Client: The target is a CbiX/SirB N-terminal domain-containing protein from Gammaproteobacteria: MKSLVIVAHGSRRQASNEEVKVLAAKVEQHLPSGFSGVKVAFLELASPSIEATIDACYEEGASEVVVLPYFLSEGTHVAKDVPSEVGKAMDKWPDKKIDIVPHIGSLDSMIDLILSVCTTAD

The starting nanobody, numbered sequentially rather than by an antibody scheme, is: QVQLQESGGGLVQAGGSLRLSCAASRSISWLPYINWYRQPPGMQRELVATIEYDGRTEYADSVKGRFTISRDRARNTVYLQMNSLKPEDTGVYYCNAERYESKSSKEKNYWGQGTQVTVSS

Folding the sequences together gives this model.
Amino acid sequence: MKSLVIVAHGSRRQASNEEVKVLAAKVEQHLPSGFSGVKVAFLELASPSIEATIDACYEEGASEVVVLPYFLSEGTHVAKDVPSEVGKAMDKWPDKKIDIVPHIGSLDSMIDLILSVCTTAD
Amino acid sequence: QVQLQESGGGLVQAGGSLRLSCAASRSISWLPYINWYRQPPGMQRELVATIEYDGRTEYADSVKGRFTISRDRARNTVYLQMNSLKPEDTGVYYCNAERYESKSSKEKNYWGQGTQVTVSS
């Protein structure tokens, strides 16, 4: 069974972090076969950390974790910091699988999402 | 710790093709870079191809259009498809994976033992 981990930057604004958690809860209601849950992790400024979240996934029985960087653009966080934090967990779980997929802002579906605001009418 | 094992090398005539495989001992789809290097006889090791965790690839100018790096995430394996081989492609080919260590900018590198590729004229 796979677990999805949505990784956000984290914010001192608590409402920002809660917005991501609400989104994750909605995503969990629509998970496809093969996925058992969704968790949210924060790179900094909020709990839980990426490492702690991945640990929890494997402790709960996931065989595989899929990490989605919840970033609009690829900066240092997507290129370096997220893989570095994932590596800390993977040092503890040598027999487990993990994928870091392309960040959310790079998905083709973002095109349709952006265009959907152009079709909204009064 | 990641252990890397190359295979698929051998003797081939110029113009021929080979596919090298790099099998990893564990999941490597989180590593920022996985590379192929080669060491021609009597020369320094040189970077040939790179695949990043998000699937982007880069190639040395000398192999562009002839070599393709790819990855099978399910099998923890990275490939180097080498087409239109030339005698100057002869050398030992090494699989390499890079990671960043937390709380430092240090890179850590994992290397395979290499596989010999010999292209005869």
């Amino acid at each position: 069974m796979k677990s999805l981990v949505i990784v956000a930057h984290g914010s001192r604004r608590q409402a920002s972090n809660e917005e991501v958690k609400v989104l994750a809860a909605k995503v969990e209601q629509h998970l496809p076969s093969g996925f058992s849950g969704v968790k949210v992790a924060f790179l900094e400024l909020a709990s839980p950390s990426i490492e702690a979240t991945i640990d929890a996934c494997y402790e709960e029985g996931a065989s595989e974790v899929v990490v989605l960087p919840y970033f609009l653009s690829e900066g240092t966080h997507v290129a370096k910091d997220v893989p570095s934090e994932v590596g800390k967990a993977m040092d503890k779980w040598p027999d487990k699988k993990i994928d870091i997929v392309p960040h959310i802002g790079s998905l083709d579906s973002m095109i349709d999402l952006i265009l959907s605001v152009c079709t909204t009418a009064d | 710790q990641v252990q890397l094992q190359e295979s698929g090398g051998g003797l081939v005539q110029a113009g021929g093709s080979l596919r090298l495989s790099c099998a990893a001992s564990r999941s490597i789809s989180w590593l920022p870079y996985i590379n192929w290097y080669r060491q021609p006889p009597g020369m320094q090791r040189e970077l040939v191809a790179t695949i990043e965790y998000d699937g982007r690839t880069e190639y040395a100018d000398s192999v562009k259009g002839r070599f393709t790096i790819s990855r099978d995430r399910a099998r923890n394996t990275v490939y180097l498809q080498m087409n239109s081989l030339k005698p100057e492609d002869t050398g030992v080919y090494y699989c390499n994976a890079e990671r960043y260590e937390s709380k430092s900018s240090k890179e850590k590198n994992y290397w395979g033992q290499g596989t010999q590729v010999t292209v005869s004229s």

Consultant: Every structure and outcome here is a computed prediction, unconfirmed by experiment.

Client: Does P32L, in CDR1, improve the fit to the target?

Consultant: Yes, predicted binding improves greatly. Pro32 only grazes target Ala79 and Pro83, whereas leucine rests against target Lys80, probably reaching the nonpolar part of its side chain. Binder Ser29, Tyr53 and Ser102 also gain hydrogen bonds, though some CDR1 contacts go. This mutant becomes the parent, the design on which further edits are made.

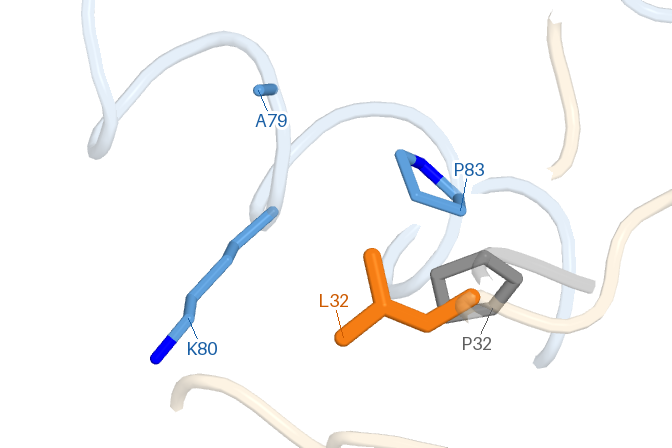
P32L beside target Ala79, Lys80 and Pro83, with the old side chain gray, the new one orange and target residues blue. Throughout, dashed lines are the polar contacts of just the one model drawn; the description keeps to bonds found in a majority of the models.

Client: Would R99S, in CDR3, be expected to raise or lower binding?

Consultant: Lower it sharply, most likely. Binder Arg99 forms a salt bridge with target Asp91 and a hydrogen bond to the backbone of target Gly87. Serine is short and uncharged, so it presumably replaces neither, and the mutant cannot be placed reliably on the target.

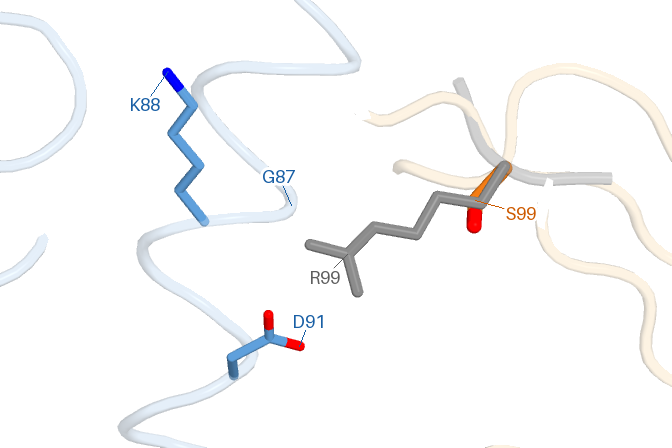
R99S with target Gly87, Lys88 and Asp91.

Client: How does predicted affinity change with R26G in CDR1 plus Y100F in CDR3?

Consultant: It falls steeply. In the parent, Arg26 lies against target Pro94, while Tyr100 lies against target Lys80 and bonds through its backbone to target Ser84. Without the arginine side chain and the tyrosine hydroxyl, no convincing complex emerges. Either loss could be responsible.

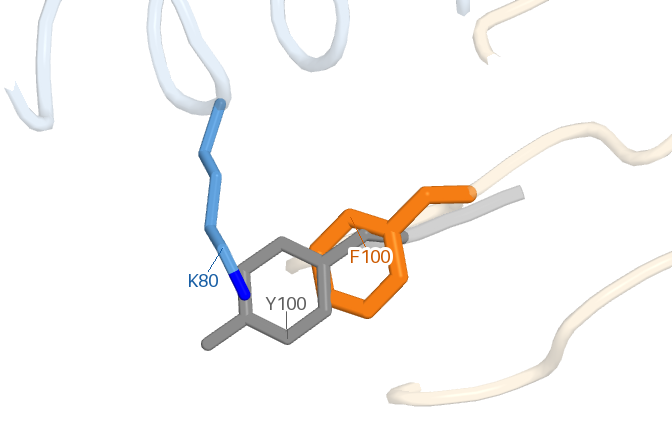
Y100F with target Lys80.

Client: Is the CDR1 mutant W30F a tighter or a looser binder than the parent?

Consultant: Looser, by prediction. Trp30 covers target Val86, Gly87, Met90 and Ile98. Phenylalanine keeps the helix contacts and adds target Pro83, but loses Ile98 on the strand. The larger ring seems better at spanning this hydrophobic patch.

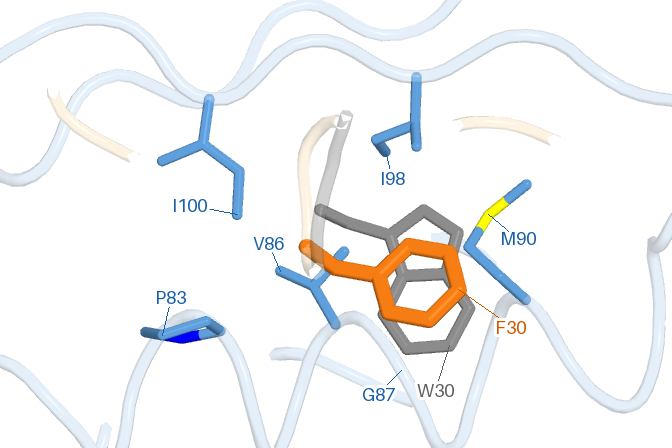
W30F with target Pro83, Val86, Gly87, Met90, Ile98 and Ile100.

Client: Is S102D, in CDR3, an upgrade or a downgrade?

Consultant: A large predicted downgrade. Binder Ser102 hydrogen-bonds to target Asp81 and Ser84, and with aspartate the binding arrangement becomes uncertain. A plausible cause is repulsion, since the new negative charge would sit beside target Asp81.

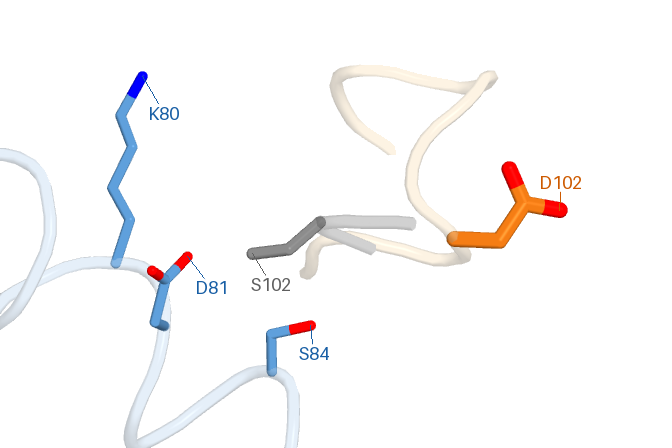
S102D laid onto the parent's pose, with target Lys80, Asp81 and Ser84.

Client: Is Y100S an improvement over the parent?

Consultant: No, it is predicted to be a long step backward. Serine loses the tyrosine's contacts with target Lys80 and Ser84, and nearby binder Ser102 loses hydrogen bonds too. New bonds from CDR1 do not compensate. The ring may help hold CDR3 against the target helix.

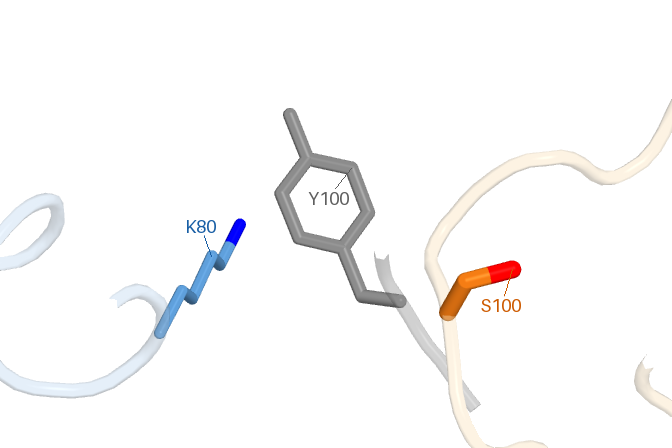
Y100S with target Lys80.

Client: Does R26F, together with K103D in CDR3, improve complementarity?

Consultant: No, modelled binding worsens greatly. The parent's Arg26 touches target Pro94, and its Lys103 sits near the like charge of target Lys88. The mutant has no dependable placement, so contacts cannot show which edit does the harm.

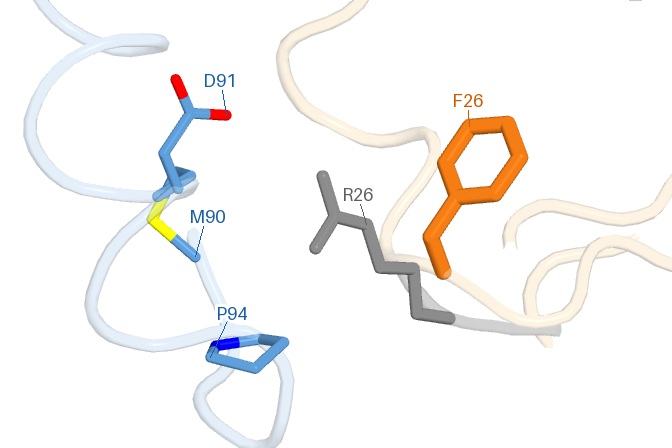
R26F laid onto the parent's pose, with target Met90, Asp91 and Pro94.

Client: Should we expect S102R to raise or lower binding?

Consultant: Neither; predicted binding stays about level. Arginine keeps the backbone bond to target Ser84 and trades serine's side-chain bonds for salt bridges with target Glu44, Asp81 and Glu85, also touching target Leu43. The charge suits this acidic patch, and the contacts do not explain why no gain follows. The parent stays.

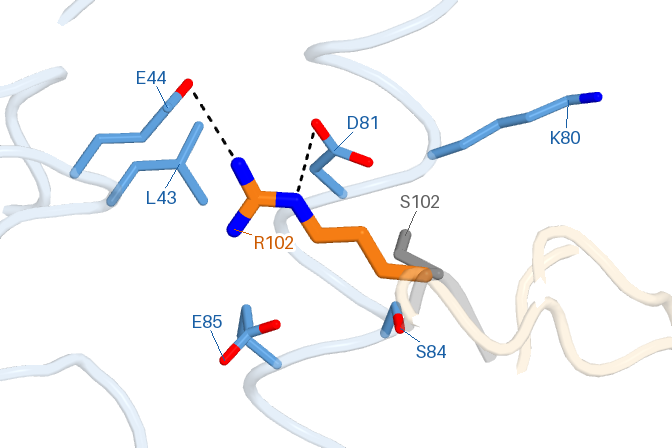
S102R with target Leu43, Glu44, Lys80, Asp81, Ser84 and Glu85.

Client: What happens to predicted affinity with K103D alone?

Consultant: It rises. The like-charge pairing with target Lys88 becomes a salt bridge, which apparently outweighs having target Glu85 near the new aspartate. This also points to R26F as the damaging edit in the earlier pair. K103D is carried into the parent.

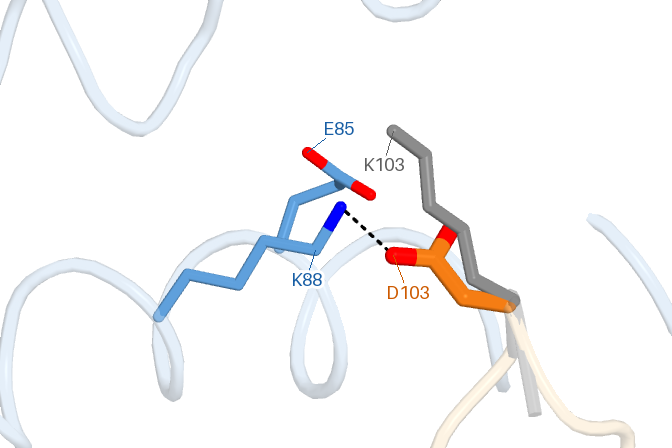
K103D with target Glu85 and Lys88.

Client: Does S27Y, in CDR1, make a tighter or a looser binder than this parent?

Consultant: Much looser, in the prediction. Ser27 only brushes target Lys96, yet with tyrosine no trustworthy complex is found. There may be too little room for a bulky ring, although the contacts do not establish that.

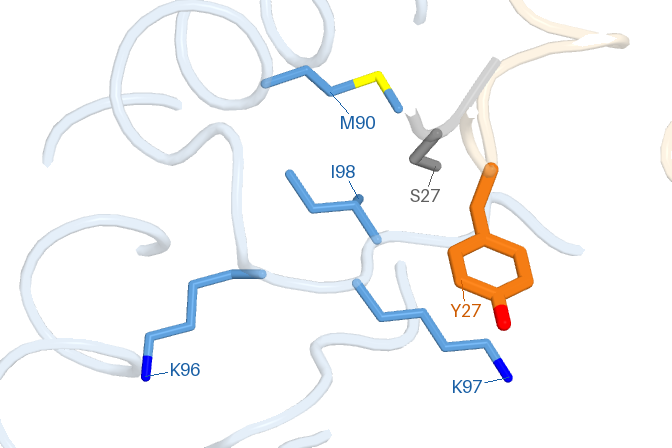
S27Y with target Met90, Lys96, Lys97 and Ile98.

Client: Is R56K in CDR2, with S104T in CDR3, an upgrade or a downgrade?

Consultant: Neither; it is predicted to be a sideways move. Arg56 hardly reaches target His103, and lysine finds no lasting partner. Binder position 104 has no regular contact as serine or threonine. Binder Ser102 loses a hydrogen bond to target Ser84 at no evident cost. Neither edit is kept.

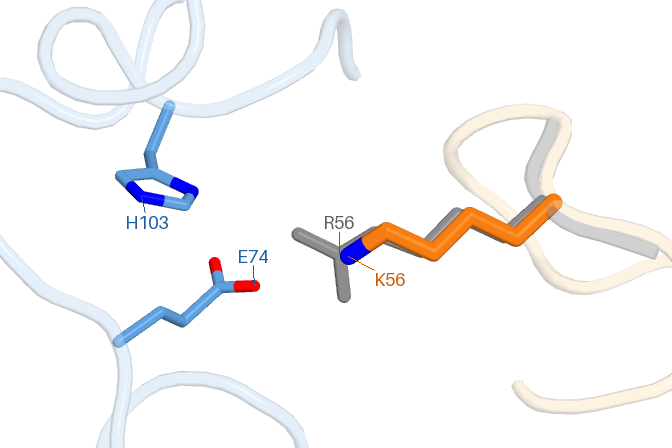
R56K with target Glu74 and His103.

Client: Does R56G, with E101S in CDR3, improve on the parent?

Consultant: No, predicted binding drops a long way. Arg56 and Glu101 merely skim target His103 and Ser84, respectively, and their replacements make no stable contact. Although CDR1 gains contacts, binder Arg99 and Ser102 lose hydrogen bonds to the target helix. The harm may be indirect, through loop shape, and cannot be assigned to either edit.

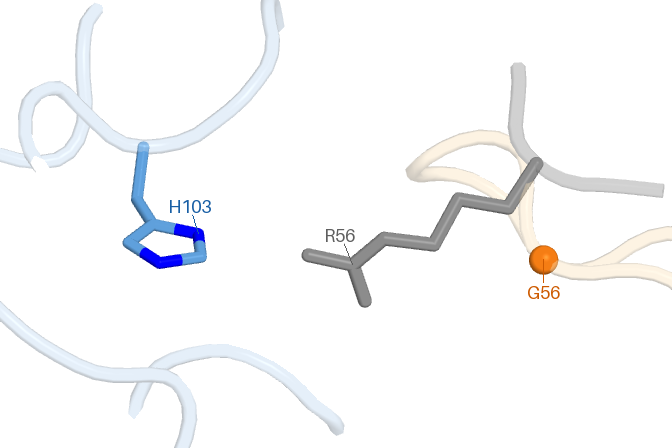
R56G with target His103.

Client: Does S104T alone improve the fit?

Consultant: No, predicted binding is essentially unchanged. Neither serine nor threonine engages the target consistently, so the added methyl group probably has nothing to meet. The parent keeps Ser104.

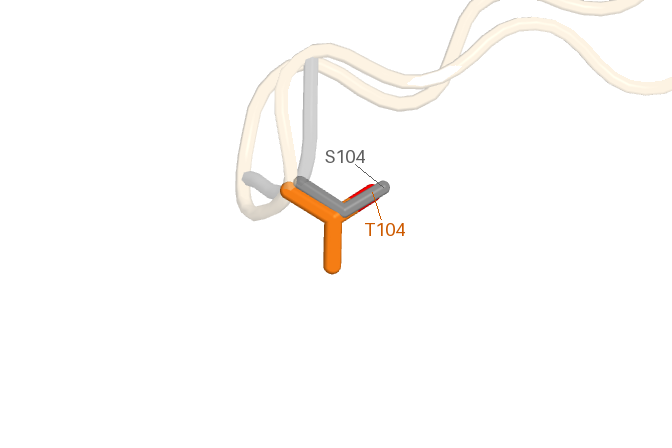
S104T, with no target residue close enough to be drawn.

Client: Would S29E in CDR1, combined with Y100V, be expected to raise or lower binding?

Consultant: Lower it, most likely, and by a lot. Ser29 hydrogen-bonds to the backbone of target Ile98, whereas glutamate lies against the like charge of target Asp99. Valine still touches target Lys80 and Ser84 but lacks the backbone bond to Ser84, and binder Ser102 loses its hydrogen bonds as well. Both edits are plausible culprits.

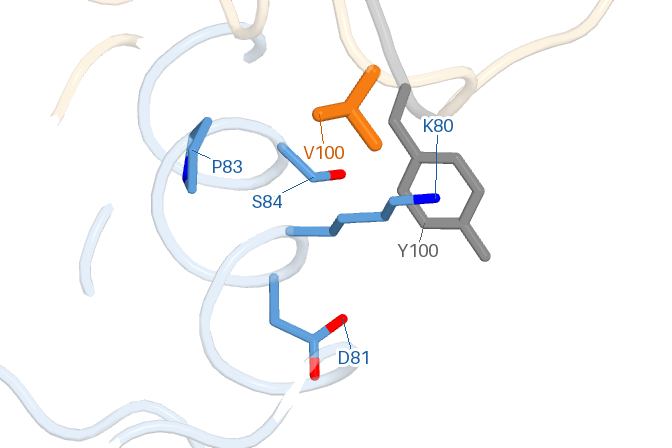
Y100V with target Lys80, Asp81, Pro83 and Ser84.

Client: Describe the change in predicted affinity from D54R in CDR2 plus S102Y.

Consultant: It falls heavily. Asp54 lightly touches target Ile100, Val101 and Pro102, while arginine gains a salt bridge with target Glu74. Tyrosine, however, gives up serine's side-chain bonds to target Asp81 and Ser84, and binder Arg99 loses its bond to target Gly87. Those losses may outweigh the new bridge, but neither edit is tested alone.

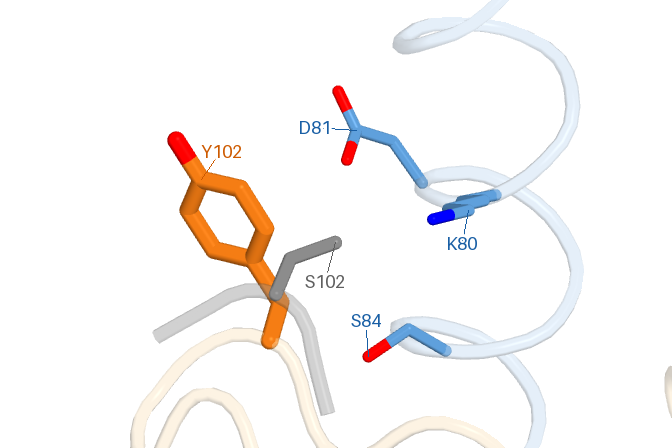
S102Y with target Lys80, Asp81 and Ser84.

Client: Is the CDR2 mutant Y53W tighter or looser?

Consultant: Looser, as modelled. Tyr53 nestles against target Ala79, Pro83 and Ile100 and bonds to the Ala79 backbone. Tryptophan keeps all that and adds target Pro69 and Glu74, but binder Trp30 loses target Ile98 and binder Ser102 loses target Asp81. The bigger ring perhaps shifts how the other loops sit.

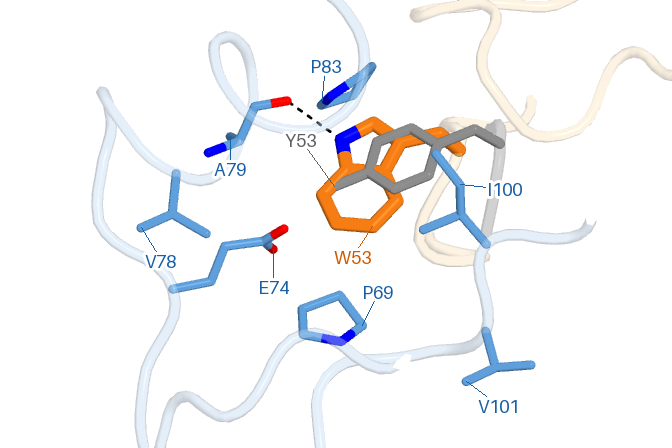
Y53W with target Pro69, Glu74, Val78, Ala79, Pro83, Ile100 and Val101.

Client: Is S29G with R56K an upgrade or a downgrade?

Consultant: Neither; the prediction is about level. Ser29's bond to target Ile98 gives way to a bond between glycine's backbone and that of target Ile100, while binder Ser27 picks up Ile98. Lys56 again has no steady partner. CDR1 seems able to hold this strand in more than one way, and the parent is retained.

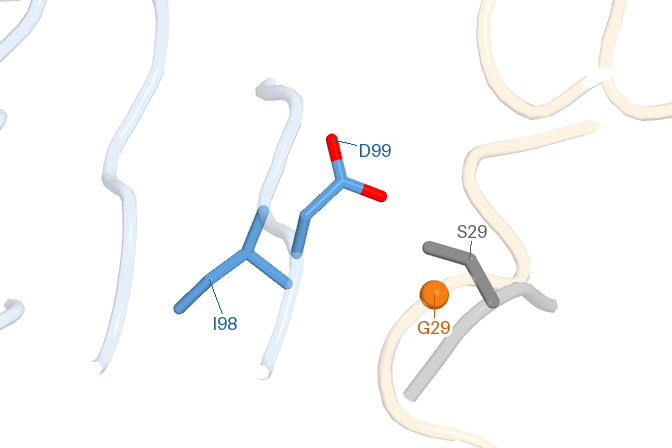
S29G with target Ile98 and Asp99.

Client: Is Y33A in CDR1, together with S102R, an improvement over the parent?

Consultant: Yes, a predicted improvement, and both edits are kept. Binder position 33 has no persistent target contact before or after. Arg102 again replaces serine's side-chain bonds with salt bridges to target Glu44, Asp81 and Glu85. Binder Arg26 gains a bridge to target Asp91 and binder Ser27 a backbone bond to target Pro94, while binder Arg99 loses its bond to target Gly87. S102R alone is neutral on the parent with Lys103, so the gain could come from Ala33, or from Arg102 acting with Ala33 or Asp103.

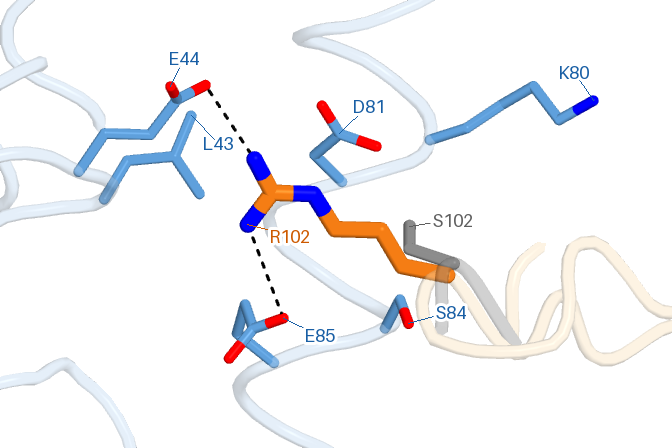
S102R with target Leu43, Glu44, Lys80, Asp81, Ser84 and Glu85.

Client: Which design comes out best overall?

Consultant: The one carrying P32L, Y33A, S102R and K103D. It is predicted to bind far better than the start, with a confidently modelled interface. Its sequence is: QVQLQESGGGLVQAGGSLRLSCAASRSISWLLAINWYRQPPGMQRELVATIEYDGRTEYADSVKGRFTISRDRARNTVYLQMNSLKPEDTGVYYCNAERYERDSSKEKNYWGQGTQVTVSS

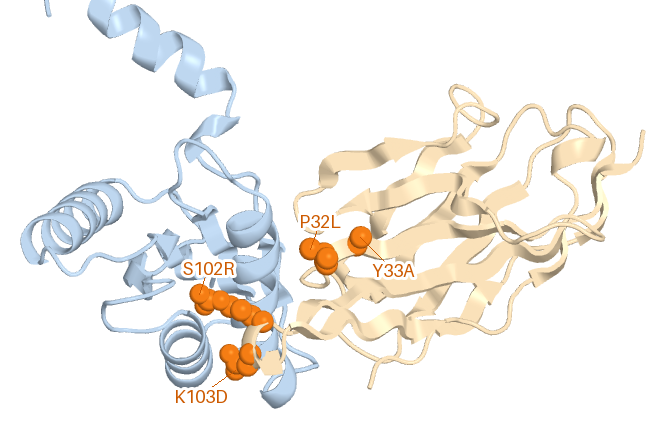
The whole final complex, with the target pale blue, the binder pale orange and the side chains that differ from the start as orange spheres.

Client: What does this target want from a binder?

Consultant: The predictions favor nonpolar and aromatic side chains of suitable size along the target helix from Ala79 to Asp91. Binder Leu32 and Tyr100 lie on target Lys80, while binder Trp30 and Tyr53 span the helix and neighboring strand. Around them, matching charges are favored: binder Arg99 and Arg26 for target Asp91, and binder Asp103 for target Lys88. Binder position 102 faces an acidic patch and takes serine or arginine, the latter alongside Ala33 in the best design. The binder's framework Arg73 pairs with target Asp99, though no edit tests it.

In the binder, the predictions disfavor serine at 99 or 100, an acid at 102, a smaller ring at 30, a larger ring at 53, tyrosine at 27 and probably phenylalanine at 26. Conservative edits at 56 and 104 make little difference. Extra contacts alone do not ensure better predicted binding, especially when CDR3 gives up hydrogen bonds to the target helix in exchange.